# Substitutions in a nanobody designed against the HigA antidote protein

The target is a bacterial HigA family addiction module antidote protein: MVRIPTHRQPTPPGEMLLEEFLLPMSITQRQLADAIHVPYQRINEIVNGRRGITPATALRLAKFFEVSPDFWMNLQLRWDLYQAQQSESHGLQNNKKQGACPHRQNSKWQFW

The starting nanobody, numbered sequentially along its chain: EVQLVESGGGLVQAGGSLRLSCVASGITGKTKNLAWYRQPPGNERDWVATIFGRIINYADSVKGRFTVSRDNAKNTLYLQMNSLEPEDTATYYCWDYKNKIWGQGTLVTVSS

Predicted complex (target, then binder):
Amino acid sequence: MVRIPTHRQPTPPGEMLLEEFLLPMSITQRQLADAIHVPYQRINEIVNGRRGITPATALRLAKFFEVSPDFWMNLQLRWDLYQAQQSESHGLQNNKKQGACPHRQNSKWQFW
Amino acid sequence: EVQLVESGGGLVQAGGSLRLSCVASGITGKTKNLAWYRQPPGNERDWVATIFGRIINYADSVKGRFTVSRDNAKNTLYLQMNSLEPEDTATYYCWDYKNKIWGQGTLVTVSS
């Protein structure tokens, strides 16, 4: 199972919606919003990566495109985990214990 | 198994009209979301029109001249082409968004 390397970004859900659904089907964001009865701004924000896909929106997208709601929720899950993983890497700022040094017999207990 | 069969192509004089049909065959095939594409000689397939749910869109080059309609009882998509021009010469293909299949195409030749 090698779906996503940790250094390689999964497809954002909004990019998937735009590039793999709307553009190939020649459907505008306004047409989609109208067809699934949500505000245009919601679709635009999803496409531009400023809003995630909620379960409610996933159900509406799934019905319109005739795919499983799991498709949209799994895209969002993978994206959210990737984003969290990147944040944890930065937030943990990996500090190897430099002081796992044995000679500090210059100091016996090194970490302090 | 679903198959798409286009028909109605032929030789027509500029300014003339032609109606193409795309019939879905197969026991399981009720196709609702379809597109017309065309491939001019020596070129890639170009999008012509989409019918997806209640959404109908046309390429700018055919808007006002071509009309898509659907007969659900016959499981048939039609492309009515009016005011044909030599630039409309191409092999016309039907595309099924759900099953991701092409028809075999029907050749339209528009002479001056």
């Amino acid at each position: 199972m090698v779906r996503i390397p940790t250094h390689r970004q999964p497809t954002p859900p909004g990019e998937m919606l735009l590039e793999e659904f709307l553009l190939p089907m020649s459907i505008t964001q306004r047409q989609l919003a109208d067809a699934i009865h949500v505000p245009y701004q919601r679709i635009n924000e999803i496409v531009n990566g400023r809003r995630g896909i909620t379960p409610a929106t996933a159900l509406r997208l799934a019905k319109f495109f005739e795919v499983s709601p799991d498709f949209w929720m799994n895209l969002q899950l993978r994206w959210d985990l990737y984003q969290a993983q990147q944040s944890e890497s930065h937030g943990l700022q990996n500090n190897k214990k430099q002081g796992a040094c044995p000679h500090r017999q210059n100091s016996k207990w090194q970490f302090w | 198994e679903v198959q798409l069969v286009e028909s109605g192509g032929g030789l027509v004089q500029a300014g003339g009209s032609l109606r193409l049909s795309c019939v879905a065959s197969g026991i399981t095939g009720k196709t609702k979301n379809l597109a017309w594409y065309r491939q001019p000689p020596g070129n890639e397939r170009d999008w012509v029109a989409t019918i997806f749910g209640r959404i109908i869109n046309y390429a700018d080059s055919v808007k006002g001249r071509f009309t898509v309609s659907r007969d659900n009882a016959k499981n048939t998509l039609y492309l009515q082409m009016n005011s044909l021009e030599p630039e409309d010469t191409a092999t016309y293909y039907c595309w099924d968004y759900k099953n991701k299949i092409w028809g075999q195409g029907t050749l339209v030749t528009v002479s001056s």

All structures and effects on binding described here are computed predictions, and none has been tested by experiment.

1. N33F, in the nanobody's CDR1, sharply reduces predicted binding. Asn33 only grazes the target's Glu66, while the new ring packs against target Phe65 and Glu66. Binder Tyr97 and Lys98 also gain contacts, but binder Ile55 loses its packing on target Ile27. The ring may be hard to fit beside the binder's Phe52, which already rests on Phe65.

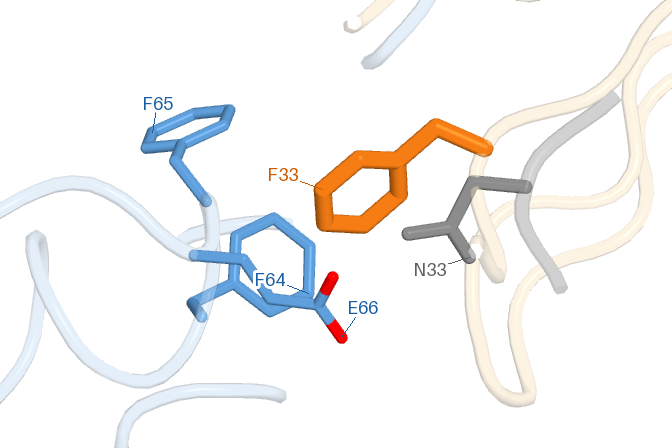
N33F near target Phe64, Phe65 and Glu66, with the old side chain in gray, the new one in orange and target residues in blue. Here and below, any dashes link polar atoms that lie close in one sampled model; the discussion ignores those that don't recur across predictions.

2. N33D together with F52L in CDR2 makes a much poorer predicted binder, with no reliable docked arrangement. The original Phe52 lies against the target's hydrophobic cluster of Met25, Ile27, Phe64 and Phe65. Leucine could fit that cluster badly, or Asp33 could be repelled by target Glu66. The pair cannot separate these possibilities.

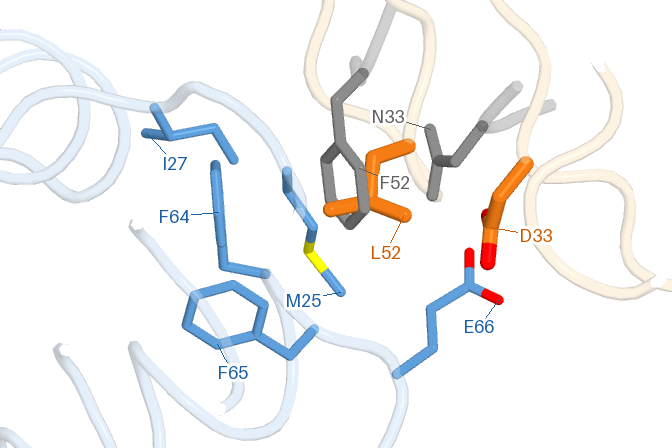
F52L and N33D with target Met25, Ile27, Phe64, Phe65 and Glu66.

3. With N57T in CDR2, predicted binding is greatly reduced and the placement of the nanobody becomes uncertain. Asn57 hydrogen bonds to both the backbone of target Ser26 and target Gln31. Threonine is polar too, but its shorter, branched side chain probably cannot bridge the two partners as an amide can.

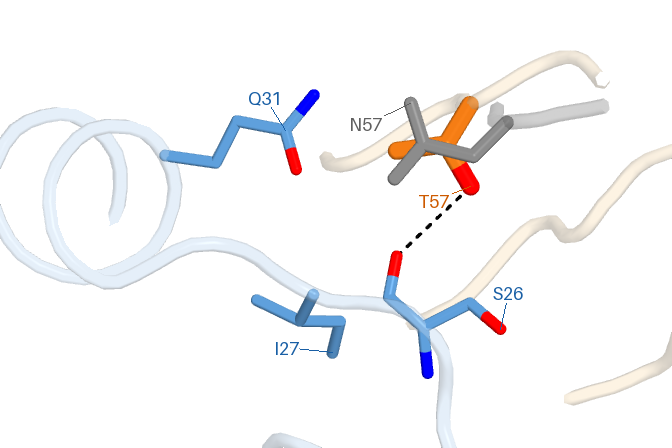
N57T beside target Ser26, Ile27 and Gln31.

4. T50L, also in CDR2, gives a far poorer predicted binder that has no convincing bound structure. Thr50 hydrogen bonds to the backbone of target Met25. Leucine is bulkier and has no polar group, so it plausibly crowds the site and leaves that backbone without a partner.

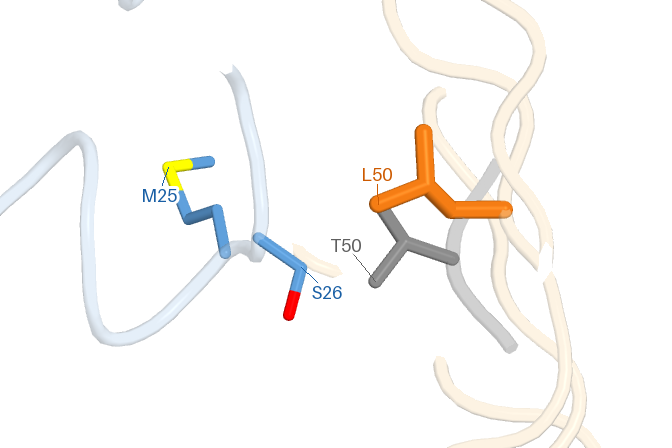
T50L beside target Met25 and Ser26.

5. F52V improves predicted binding, and this variant becomes the running best. Valine still packs against target Met25, Ile27 and Phe64, giving up only the contact with Phe65. Touching less of the target is no disadvantage here, which suggests that a compact hydrophobic side chain sits more comfortably against the cluster than an aromatic ring.

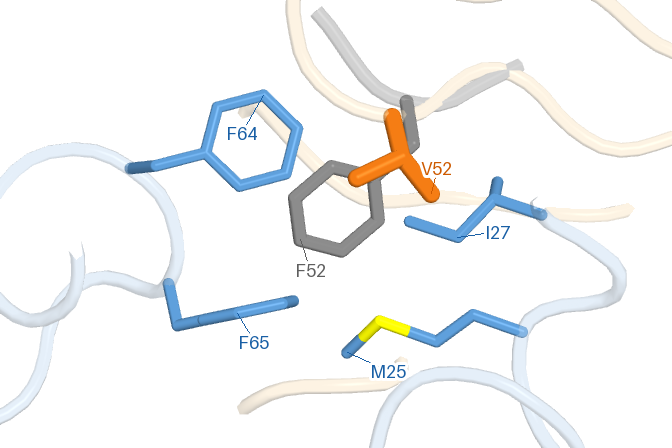
F52V with target Met25, Ile27, Phe64 and Phe65.

6. K32R in CDR1 leaves predicted binding essentially unchanged. Lys32 forms a salt bridge with target Glu66 in the starting design but only brushes it in the running best. Arginine packs against that glutamate and keeps the positive charge, yet the closer contact brings no clear benefit. Lys32 stays.

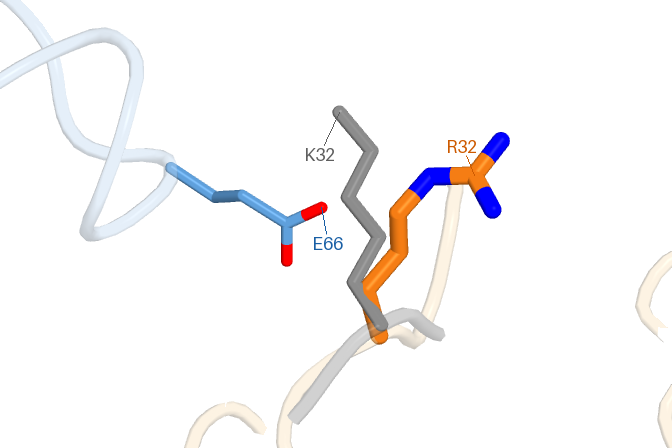
K32R next to target Glu66.

7. Predicted binding is also about the same after K98R in CDR3. Binder Lys98 is at the edge of contact with target Glu66, and arginine settles against it. Either long, basic side chain appears to suit this acidic neighbor, and the Val52 design remains the running best.

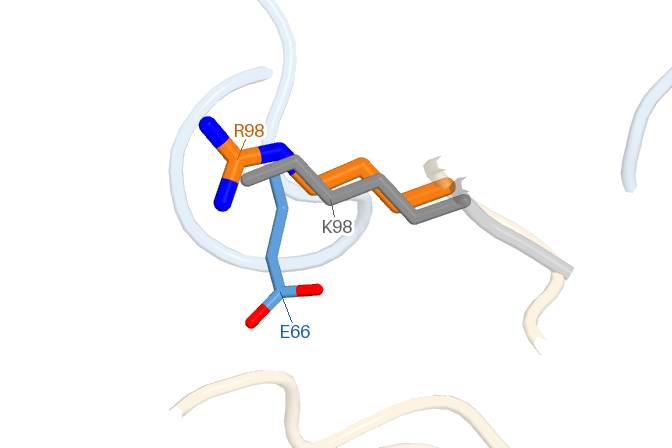
K98R next to target Glu66.

8. The CDR2 substitution G53V yields a poorer predicted binder. Gly53 hardly reaches target Phe64, whereas valine packs against it, so the added contact does not explain the decline. One possibility is that a side chain branching so close to the backbone strains the loop while offering no polar interaction in return.

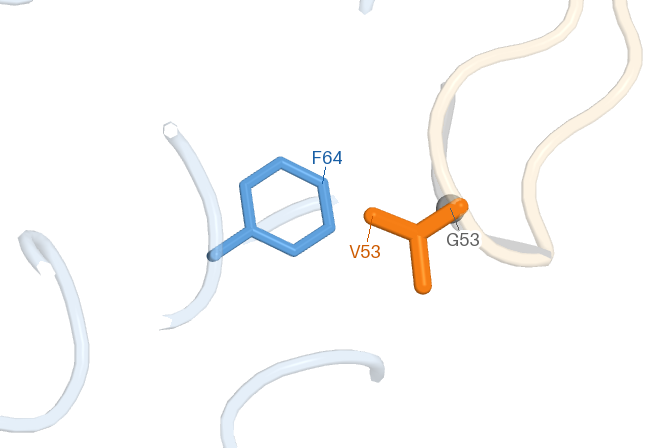
G53V beside target Phe64.

9. N57S reduces predicted binding by a wide margin. Serine keeps the hydrogen bond to the backbone of target Ser26 and packs on that residue, but loses the bond to target Gln31. Binder Thr50 also loses its bond to the target's Met25 backbone, while binder Asn33 moves against target Glu66. Asparagine's two-way connection seems to help hold this part of CDR2 in position.

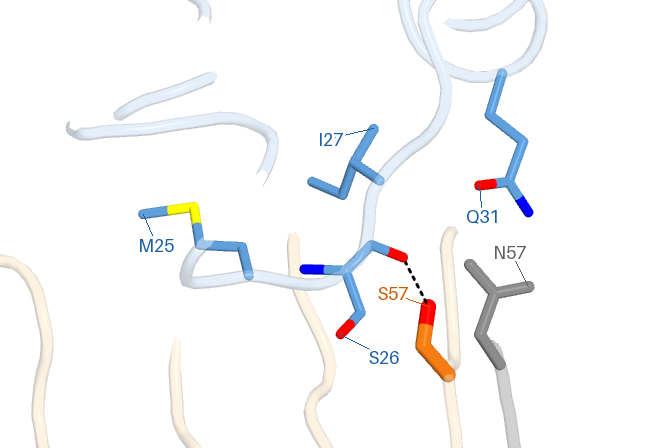
N57S with target Met25, Ser26, Ile27 and Gln31.

10. Combining T50K and R54S in CDR2 produces a much poorer predicted binder. Like threonine, Lys50 packs on target Met25 and hydrogen bonds to its backbone. Arg54 only skims target His37, and Ser54 only skims target Ala35 and Phe64. These modest differences do not account for so large a drop, and neither substitution can be singled out.

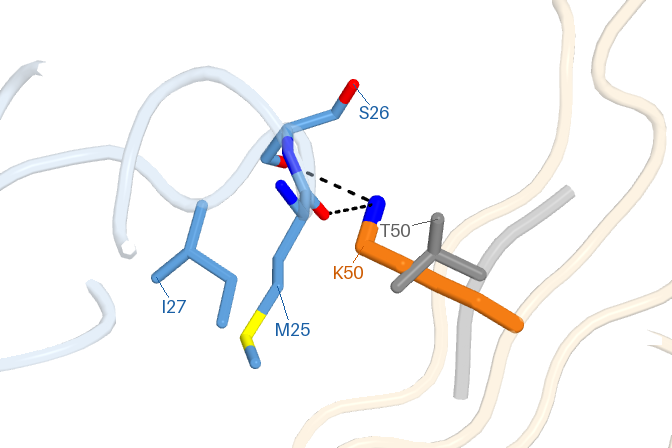
T50K with target Met25, Ser26 and Ile27.

11. When I55F is introduced in CDR2, predicted binding is strongly reduced. Both side chains pack against target Ile27, Gln31 and Phe64, so the contacts alone give no explanation. The likely issue is shape, since a broad, rigid ring may fit poorly in the space that isoleucine fills.

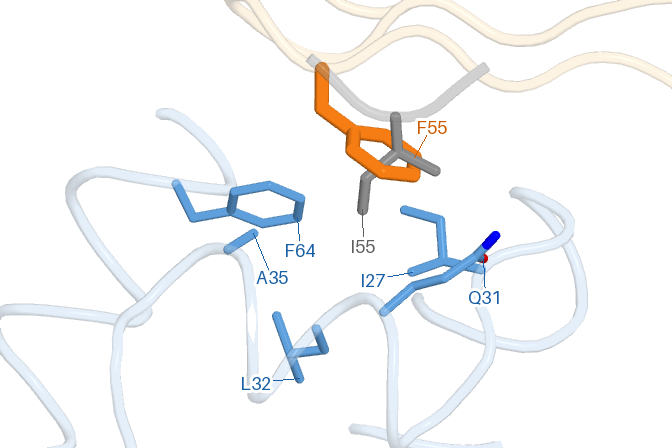
I55F with target Ile27, Gln31, Leu32, Ala35 and Phe64.

12. V52L with G53K is a far poorer predicted binder, and no dependable complex emerges. In the running best, Val52 packs on target Met25, Ile27 and Phe64, with Gly53 just within reach of Phe64. Leu52 has now appeared in two variants that lack a clear binding position. That casts suspicion on it, although both carry a second substitution.

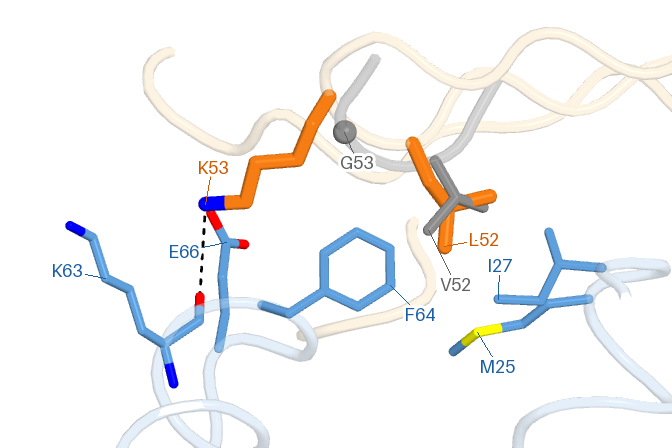
V52L and G53K with target Met25, Ile27, Lys63, Phe64 and Glu66.

13. N33F, this time alongside Val52, improves predicted binding and gives a new running best. Where asparagine makes glancing contact with target Phe64, Phe65 and Glu66, phenylalanine packs on Met25, Phe65 and Glu66. Binder Lys32 and Lys98 both gain salt bridges to that glutamate. This variant differs from the first only at position 52, so the value of Phe33 depends on that residue. Valine probably frees room for the ring to reach Met25 and take over the contact with Phe65.

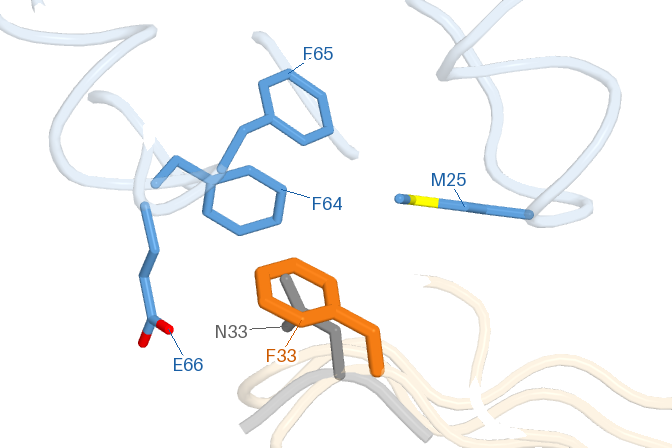
N33F with target Met25, Phe64, Phe65 and Glu66.

14. F33A reduces predicted binding. Alanine keeps only a faint contact with target Met25 in place of the ring's packing on Met25, Phe65 and Glu66. Binder Lys32 and Lys98 lose their salt bridges to Glu66, leaving a backbone hydrogen bond and a packing contact, respectively. The ring appears both to cover hydrophobic surface and to support the nearby charge pairs, and it is retained.

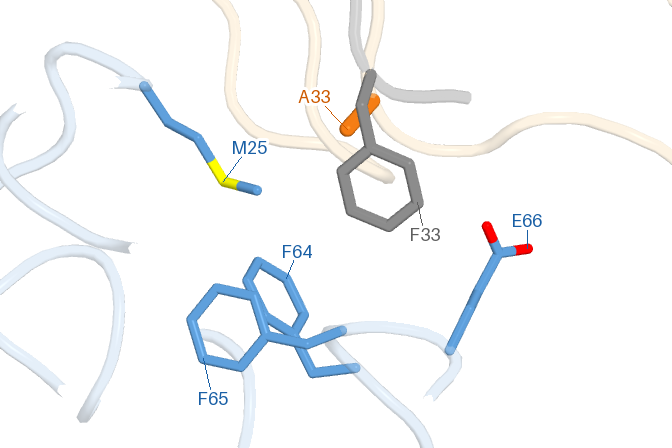
F33A with target Met25, Phe64, Phe65 and Glu66.

15. K32Y and the CDR2 substitution I56P together cause a steep reduction in predicted binding, leaving the binding geometry unresolved. Tyrosine lacks the charge that Lys32 uses to pair with target Glu66. Ile56 scarcely contacts target Gln31, but proline could distort the backbone between binder Ile55 and Asn57. Either change could be responsible.

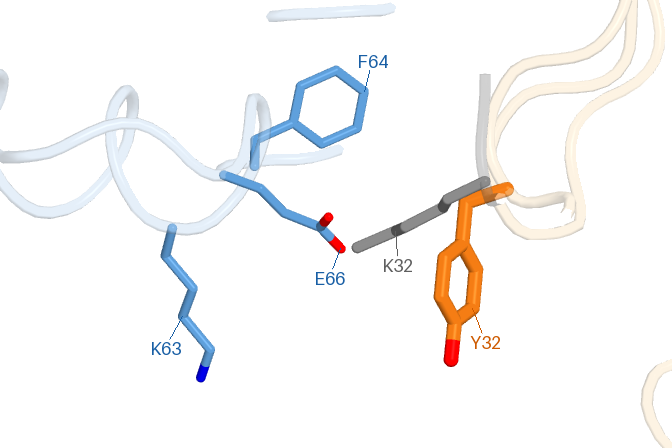
K32Y laid onto the earlier design's pose, with target Lys63, Phe64 and Glu66.

16. The variant carrying F33Y and N57L is a much poorer predicted binder and cannot be placed on the target with confidence. Tyrosine adds a hydroxyl to a ring that packs on target Met25, Phe65 and Glu66. Leucine's side chain cannot reproduce Asn57's hydrogen bonds to target Ser26 and Gln31. The earlier results at position 57 make leucine a likely contributor, while tyrosine's own effect is unknown.

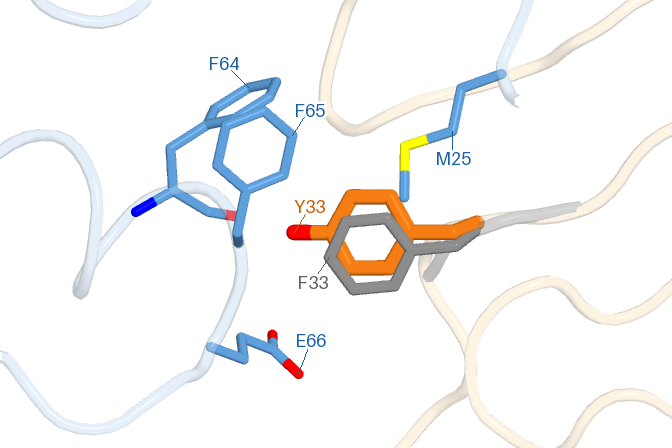
F33Y laid onto the earlier design's pose, with target Met25, Phe64, Phe65 and Glu66.

17. Predicted binding is heavily reduced by V52W plus N57H, again without a trustworthy bound structure. Tryptophan puts a very large ring where Val52 fits against target Met25 and Phe64. Histidine can hydrogen bond, but may not meet target Ser26 and Gln31 with asparagine's geometry. Crowding and lost bonds are both plausible causes.

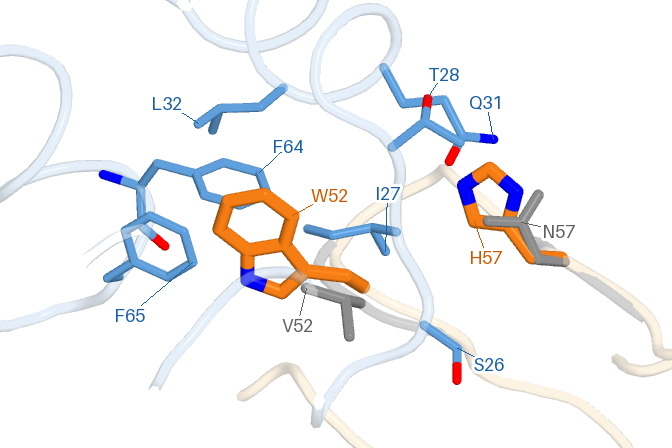
V52W and N57H laid onto the earlier design's pose, with target Ser26, Ile27, Thr28, Gln31, Leu32, Phe64 and Phe65.

18. T31L in CDR1 together with G53R improves predicted binding, and both are carried forward. Neither Thr31 nor Leu31 of the binder has a lasting target contact, nor does Gly53 in the running best. Arg53, however, hydrogen bonds to the backbone of target Lys63 and Phe64, packs on Phe64 and forms a salt bridge with Glu66. Binder Val52 regains packing on target Ile27, and binder Lys98 trades its salt bridge for a hydrogen bond to the target's Phe65 backbone. Unlike valine at position 53, arginine has the reach and polar tip to engage this helix end. It is the likelier source of the gain, though neither substitution is tested alone.

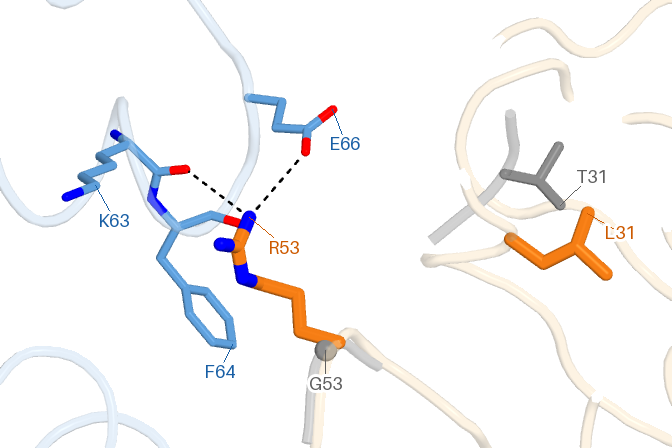
G53R and T31L with target Lys63, Phe64 and Glu66.

The best design overall carries T31L, N33F, F52V and G53R. It is a far better predicted binder than the starting nanobody, and its interface is modeled with confidence.

Its sequence is: EVQLVESGGGLVQAGGSLRLSCVASGITGKLKFLAWYRQPPGNERDWVATIVRRIINYADSVKGRFTVSRDNAKNTLYLQMNSLEPEDTATYYCWDYKNKIWGQGTLVTVSS

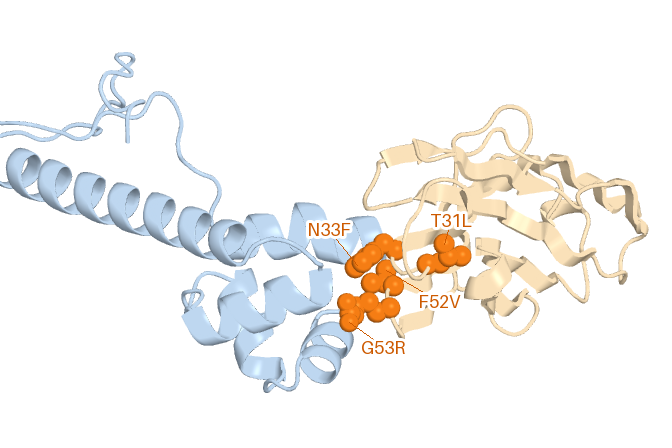
The whole final complex, with the target in pale blue, the binder in pale orange and side chains that differ from the start as orange spheres.

The predictions favor a binder that covers the target's Met25, Ile27, Phe64 and Phe65 with carefully sized hydrophobic side chains. That means compact valine at binder position 52, isoleucine at 55 and phenylalanine at 33, provided that valine occupies 52. Binder Trp47 and Tyr97, which are never varied, add packing on target Ser26 and on Pro24 and Met25, respectively.

Around this core, the models favor specific polar partners. Binder Thr50 bonds to the target's Met25 backbone, and binder Asn57 links the Ser26 backbone to Gln31. Every variant that alters either residue is a much poorer predicted binder. Near target Glu66, long basic side chains are preferred: arginine at binder position 53, which also reaches the Lys63 and Phe64 backbone, and lysine at 32 and 98, where arginine does about as well in the design tested.

The predictions argue against phenylalanine at both 33 and 52 at once, phenylalanine at 55, valine at 53, alanine at 33 and the loss of Asn57's paired hydrogen bonds. On this surface, an extra contact seems to help only when the side chain also fits among its neighbors.